# Tuning a minibinder against an archaeal phosphomevalonate dehydratase

The target is phosphomevalonate dehydratase from an unclassified Candidatus Bathyarchaeota, possibly just one domain of it: MRFTAKVIQGWEGRIEGEVLVTRMKISFFGDIDQRTGEVVGSDLDIKGETIEGKIFVFSEGRGSTVGSNVLYGLAKKGVSPRLMATERAELITISGAIYGEIPMVSNLPQEAFHFLKTGDWARADIRDGIAYLEA

The starting design is an 86-residue minibinder: MAEELVREYRELYARSEELERRMDETGSDDEEEYDRLVDELIRVILTILEIFVRMLRAGLLDDLPEDAPEQNRQIATEEYEMRLNQ

Computed backbone of the complex, before any changes:
Amino acid sequence: MRFTAKVIQGWEGRIEGEVLVTRMKISFFGDIDQRTGEVVGSDLDIKGETIEGKIFVFSEGRGSTVGSNVLYGLAKKGVSPRLMATERAELITISGAIYGEIPMVSNLPQEAFHFLKTGDWARADIRDGIAYLEA
Amino acid sequence: MAEELVREYRELYARSEELERRMDETGSDDEEEYDRLVDELIRVILTILEIFVRMLRAGLLDDLPEDAPEQNRQIATEEYEMRLNQ
């Protein structure tokens, strides 16, 4: 199954990895352990997973703009996602992706959230400002 | 000097909030307009970082707005230090 997405941050090429997916919104300040990348938000269906090295699929960022700093810090510690793929782009996640140089795509259709499962292996091919996400 | 940079920051931050509102209003109805708004938001974010780097170089970081995100100060400091070490 292949989905088209908009490139927010990233370079032409291919990114592969294990999917971590939620339909929920993520507050990077609060839901994610700033030192480890572990999901600690008590209401999240992915609690206990790590975002480190994943193709992290979620709805959108929320909460404090400090969340951009959390993303930046995760990138500097080497525990950030390999790729962030979202339904909607917003200031917190965009800023964190740009500052932390974390590849990010967005505008995923709702069908992607029905198809992708945590633990799937996926790839993103980025060409001409467009990302093609396959699992 | 600091006053001008702070004013520029506040104008850009207000612009980023307007762009987010317009992105929400556009939704899925006009994919081209949404993409254009996202592209402009990216440029605004990059310009805000440049302002913080300029303030750091001028010794003006103590004049940063109270509402400025802490990560922008950290990023600007790191960028400045990288350029000094080139």
């Amino acid at each position: 199954m292949r989905f088209t997405a908009k490139v927010i941050q990233g370079w032409e090429g291919r990114i592969e990895g294990e999917v971590l997916v939620t339909r929920m919104k993520i507050s990077f300040f609060g839901d994610i352990d700033q030192r480890t990348g572990e999901v600690v938000g008590s209401d999240l269906d992915i609690k206990g997973e790590t975002i480190e090295g994943k193709i992290f699929v979620f709805s959108e960022g929320r909460g404090s703009t400090v969340g951009s700093n959390v993303l930046y810090g995760l990138a500097k510690k080497g525990v950030s996602p390999r790729l962030m793929a979202t339904e909607r782009a917003e200031l917190i996640t965009i800023s964190g992706a740009i500052y932390g140089e974390i590849p990010m795509v967005s505008n995923l259709p709702q069908e992607a959230f029905h198809f992708l499962k945590t633990g799937d292996w996926a790839r993103a091919d980025i060409r001409d400002g467009i990302a093609y996400l396959e699992a | 000097m600091a006053e001008e940079l702070v004013r520029e920051y506040r104008e850009l931050y207000a612009r980023s909030e307007e762009l987010e509102r317009r992105m929400d209003e556009t939704g899925s109805d006009d994919e081209e307009e949404y993409d254009r708004l996202v592209d402009e938001l990216i440029r605004v974010i990059l310009t805000i970082l440049e302002i913080f780097v300029r303030m750091l170089r001028a010794g003006l970081l103590d004049d940063l707005p109270e509402d400025a995100p802490e990560q922008n100060r950290q990023i600007a400091t790191e960028e400045y230090e990288m350029r000094l070490n080139q």

The site centers on a hydrophobic target helix carrying L91, I94, I98 and Y99. Around it lie a loop with R88, A89 and E90, a strand with K6 and I8, and another helix with N69, Y72 and K76. The binder lays its helix 2 across the middle, while helix 1 meets the loop and helix 3 reaches toward Y72.

Every structure and outcome here comes from computational prediction, with nothing measured at the bench. Each candidate is made from the best design so far, the parent, and compared with it.

## E20F and V38S

What happens when binder E20 in helix 1 becomes phenylalanine and V38 in helix 2 becomes serine? The candidate is a poorer predicted binder. In the parent, E20 rests against target L91 and hydrogen bonds to its backbone, despite the like charge of E90 nearby, while V38 leans on target K6.

Phenylalanine cannot make that side-chain bond, and serine offers less nonpolar surface than valine. Either could matter, but the candidate has no reliable placement on the target to inspect.

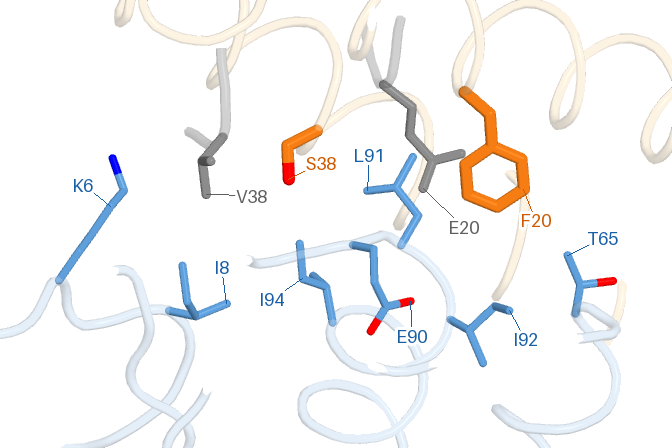
E20F and V38S near target K6, I8, E90, L91 and I94, with old side chains in gray, new ones in orange and target residues in blue. The close-ups each come from a single predicted structure, whose polar contacts are dashed; some don't hold up in repeat predictions, and the text doesn't count them.

## E20Y and Q71Y

How do tyrosines fare at binder positions 20 and 71? Predicted binding is about the same, and the parent stays. Y20 lies against target E90, giving up the bond to the L91 backbone. In helix 3, Q71 touches only target N69, whereas Y71 also reaches T65, S68 and Y99 and hydrogen bonds to S95.

Elsewhere, binder D35 gains a salt bridge to K6, but Y34 loses its bond to the A89 backbone and I45 leaves L91 and I94. The gains and losses may simply cancel.

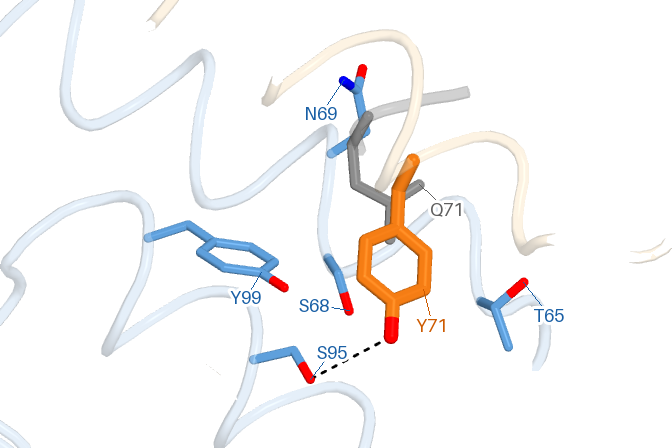
Q71Y among target T65, S68, N69, S95 and Y99.

## E20W

What about tryptophan at binder position 20, on its own? This is predicted to impair binding, and no dependable pose emerges. Removing glutamate should relieve repulsion from target E90, but it also removes the group that bonds to the L91 backbone. The large ring may fit this loop poorly, although the tyrosine candidate shows that an aromatic residue can be accommodated in some contexts.

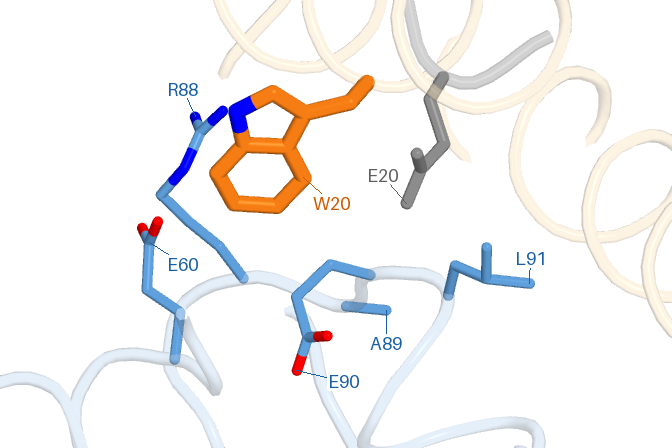
E20W beside target E60, R88, A89, E90 and L91.

## D35E and D39Q

What follows from changing two aspartates in the binder's helix 2, D35 to glutamate and D39 to glutamine? The candidate is predicted to bind more weakly. In the parent, D35 touches target K6 and hydrogen bonds to N107, and D39 forms a salt bridge with K6.

Glutamine removes a negative charge opposite that lysine, a plausible cost. But the longer E35 arrives with it and the new pose is uncertain, so the cause stays open.

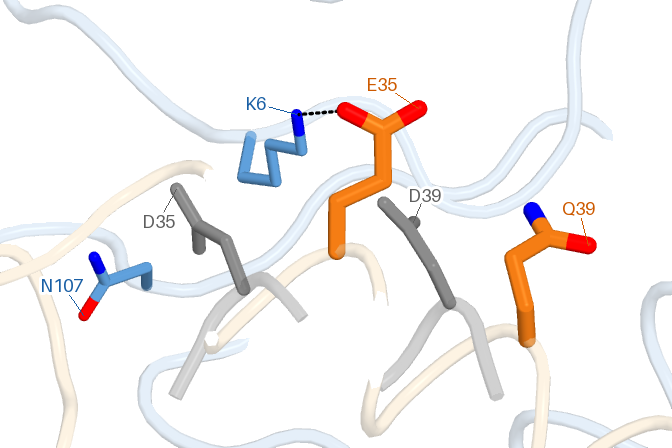
D35E and D39Q with target K6 and N107.

## L41F

How does phenylalanine do in place of binder L41, in helix 2? It makes a poorer predicted binder. The leucine nestles against target L91 and I94, and with F41 the binder cannot be placed with confidence. Both side chains are hydrophobic, so shape is the likelier problem: a flat, rigid ring may not fit where leucine does.

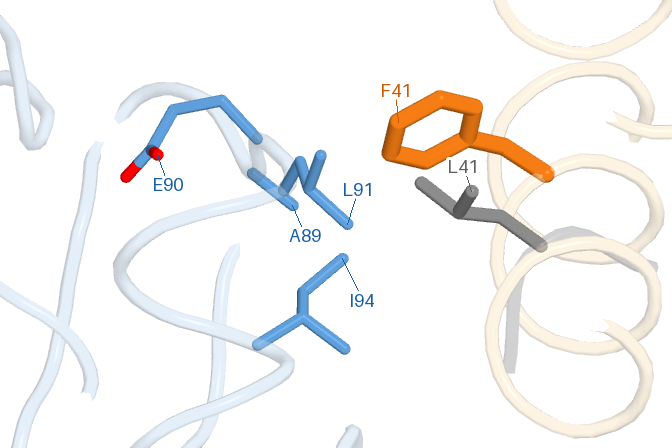
L41F next to target A89, E90, L91 and I94.

## M23L and L41W

And tryptophan at binder position 41, together with leucine for M23 in helix 1? The pair is predicted to impair binding. M23 only grazes target R88 and A89 in the parent, while L41 sits on the hydrophobic helix. This candidate also lacks a trustworthy pose. Crowding by W41 would agree with the phenylalanine result, though M23L may contribute.

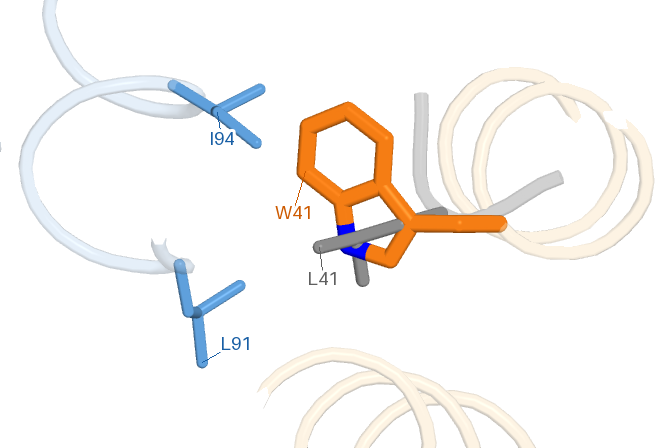
L41W with target L91 and I94, with the candidate laid onto the parent's pose.

## E79K

What does reversing the charge at binder position 79, in helix 3, do? The candidate is a better predicted binder. E79 has no lasting contact with the target. K79 forms a salt bridge with target E101, lies along Y99 and hydrogen bonds to its backbone.

Lysine suits this spot because its carbon chain can rest on a ring while its charged tip reaches an acid. That apparently outweighs the losses elsewhere, which include the salt bridge from binder D24 to R88 and the contact between L41 and I94. E79K is carried forward.

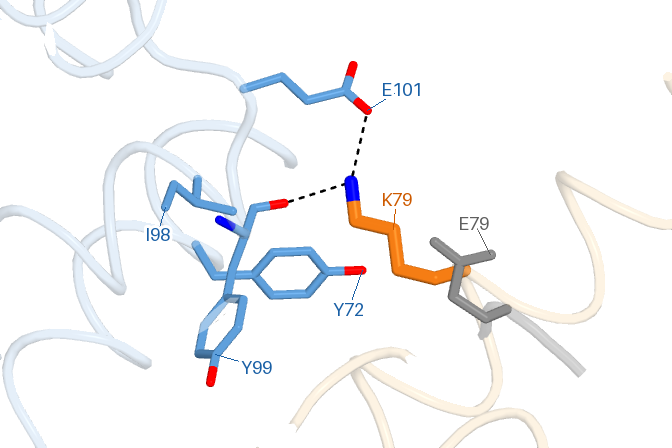
E79K near target Y72, I98, Y99 and E101.

## L46R

What if binder L46, in helix 2, becomes arginine? The candidate is predicted to bind far more tightly. Leucine touches target I98. Arginine keeps that contact and adds a hydrogen bond to Q9, on the neighboring strand.

This position lies where a hydrophobic patch meets polar surface, and arginine seems to serve both, with a nonpolar stem and a tip rich in hydrogen bond donors. The new parent carries E79K and L46R.

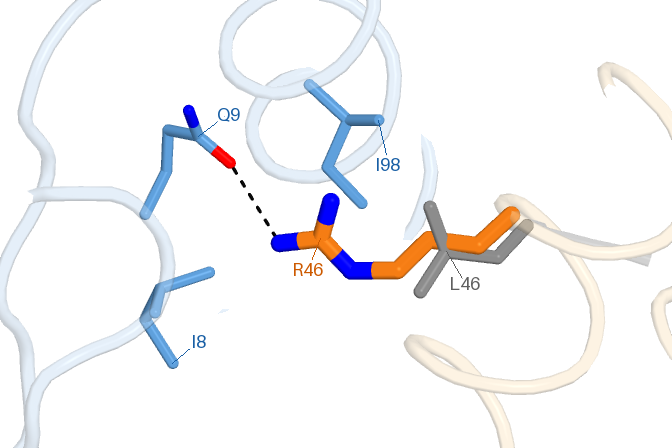
L46R with target I8, Q9 and I98.

## Y13M

Does methionine in place of binder Y13, in helix 1, make a difference? Predicted binding is essentially unchanged. Neither side chain makes steady contact with the target in this pose, so there is little to gain or lose at the interface. The parent keeps its tyrosine.

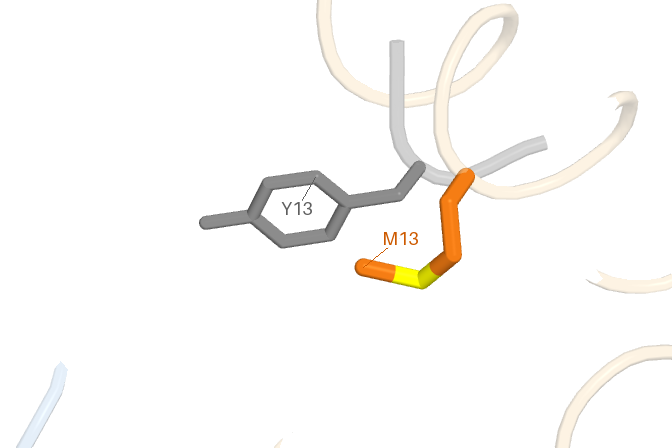
Y13M, with no target residue close enough to be drawn.

## R46F

How does phenylalanine compare with arginine at binder position 46? It gives a far poorer predicted binder. F46 still touches target I98 but cannot hydrogen bond to Q9, and a bond gained between binder E20 and the L91 backbone does not make up the difference.

Leucine and phenylalanine both cover I98, and both trail arginine by a wide margin. That suggests the long polar reach toward Q9 is what counts.

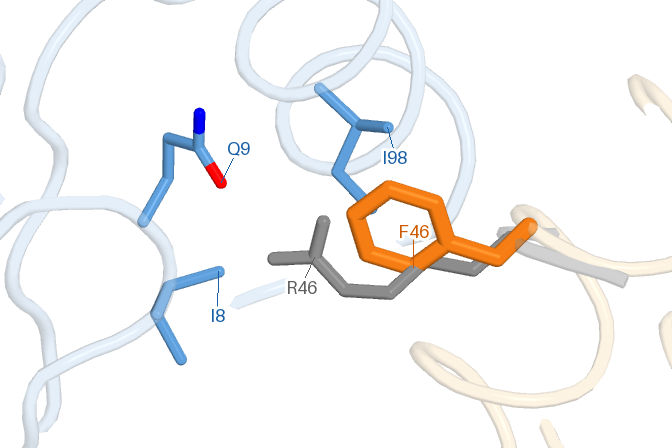
R46F with target I8, Q9 and I98.

## Y34L and Q71H

What comes of leucine at binder position 34, in helix 2, with histidine at 71? The candidate is predicted to bind more weakly. Y34 rests on target R88 and hydrogen bonds to the A89 backbone, whereas the shorter leucine has no hydroxyl and just brushes R88. Binder D35 also loses its bond to N107.

H71 touches target N69 much as glutamine does. The visible losses therefore point toward Y34L, though it is not tested alone.

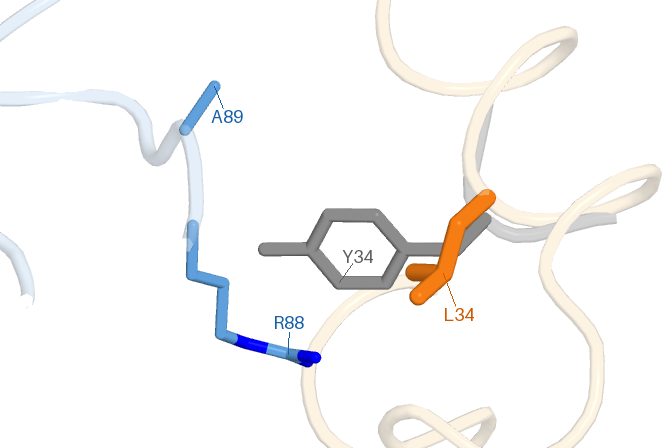
Y34L beside target R88 and A89.

## K79E

With R46 in place, what happens if binder K79 returns to glutamate? The reversal is predicted to impair binding. The salt bridge to target E101 and the contacts with Y99 disappear, as does the hydrogen bond from binder N72 to Y99. Lysine is thus favored in both backgrounds, probably because it complements E101 where glutamate would repel it.

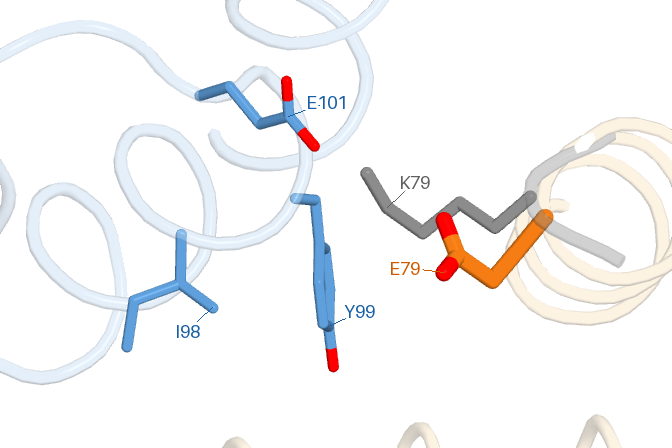
K79E near target I98, Y99 and E101.

## D39E and I42V

How do two conservative mutations in the binder's helix 2, D39E and I42V, play out? Predicted binding holds about level, so the parent is retained. E39 preserves the salt bridge to target K6. Valine, one carbon smaller than isoleucine, stays on I98 but no longer reaches I8. In this pairing, both the longer acid and the smaller hydrophobic residue appear tolerable.

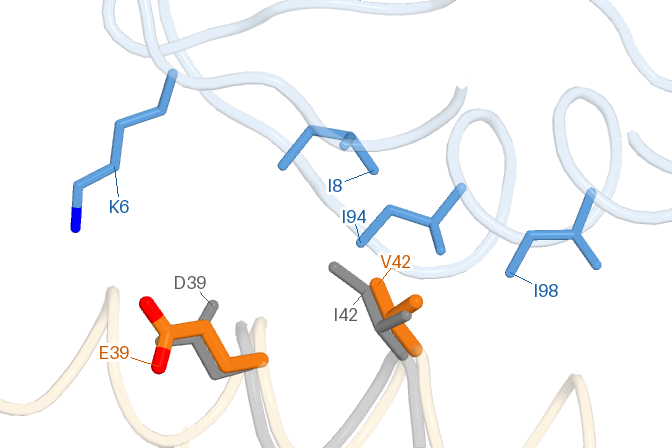
D39E and I42V with target K6, I8, I94 and I98.

## D39T

What about threonine alone at binder position 39? The candidate is predicted to bind much more weakly. T39 hydrogen bonds to target K6, but the salt bridge is gone, and a new backbone bond between binder M23 and R88 does not compensate.

Aspartate and glutamate both serve here, while the candidates with neutral glutamine or threonine fall behind. The simplest inference is that K6 needs a negative partner at this position.

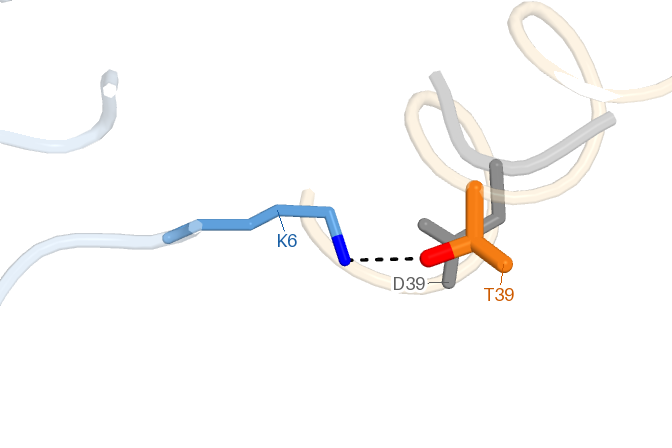
D39T facing target K6.

## I45A and F52M

What happens when binder I45 becomes alanine and F52 becomes methionine, both in helix 2? Together they are predicted to improve binding. I45 presses on target S95, I98 and Y99, while A45 only skims the target helix. F52 has no steady contact, and M52 lightly touches Y99.

The binder also shifts. Its Y13 and S16 settle onto target L91, and E20 makes a backbone hydrogen bond to R88. In exchange, E20 stops packing on L91 and Y34 lets go of R88 and A89. A smaller residue at 45 may allow a better overall seating, but neither mutation is isolated. Both join the parent.

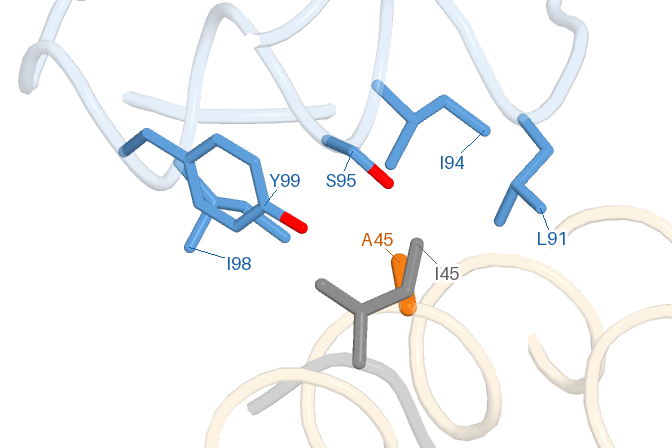
I45A opposite target L91, I94, S95, I98 and Y99.

## L49F

How does phenylalanine fare at binder position 49, in helix 2? It is a poorer predicted binder than the parent. Like leucine, it lies against target Y99. Binder K79 regains contacts with Y99 and touches Y72, but I42 loses I94 and I48 loses L91. The bulkier ring may be nudging helix 2 away from the hydrophobic center of the site.

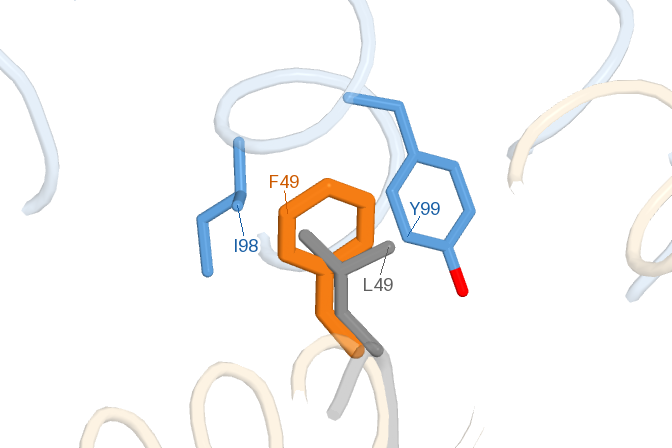
L49F next to target I98 and Y99.

## L41I

What if binder L41 becomes its isomer, isoleucine? The swap is predicted to impair binding severely. Leucine in this parent touches target E90, L91 and I94, and isoleucine keeps L91 and I94 but misses E90.

The pose moves too. Binder Y13 leaves L91, E20 trades its R88 and E90 contacts for packing on L91, and Y34 returns to R88 and A89, partly undoing the shift seen with I45A and F52M. Isoleucine branches closer to the backbone than leucine does, so this result, like the aromatic ones, suggests a demand for a particular shape.

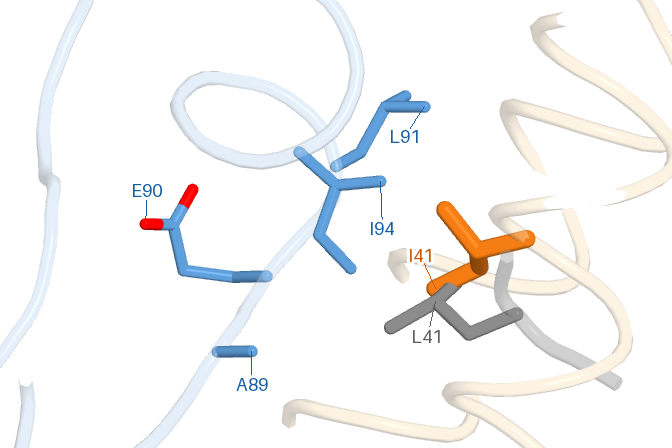
L41I with target A89, E90, L91 and I94.

## The resulting design

The best design overall carries I45A, L46R, F52M and E79K: MAEELVREYRELYARSEELERRMDETGSDDEEEYDRLVDELIRVARTILEIMVRMLRAGLLDDLPEDAPEQNRQIATEKYEMRLNQ

It is a far better predicted binder than the starting design, and its interface is modelled with confidence.

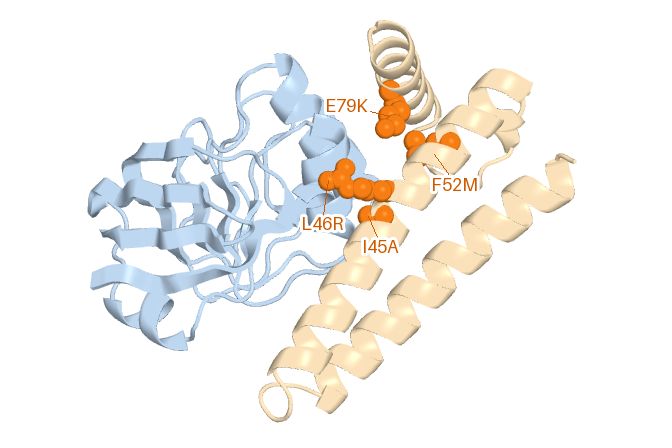
The whole final complex, with the target in pale blue, the binder in pale orange and side chains that differ from the start as orange spheres.

## What this target wants from a binder

The predictions favor a closely fitted hydrophobic center. Binder L41, I42, I48 and L49 cover target L91, I94 and Y99, with Y13 and S16 also resting on L91. Leucine is preferred at 41 and 49, and alanine at 45 does well when paired with methionine at 52.

Around that center, they favor well-matched polar side chains: an acid at 39 for target K6, and arginine at 46 to span I98 and Q9. Lysine beats glutamate at 79, near E101, although its contacts are not steady in the final pose. Binder E20 and D24 hold the loop around R88, Y34 touches N107, and I75 and E78 engage Y72, with E78 also pairing with K76.

The changes to avoid, by these predictions, are aromatics or isoleucine at 41, phenylalanine at 49, tryptophan at 20, a neutral residue at 39 and a purely hydrophobic one at 46.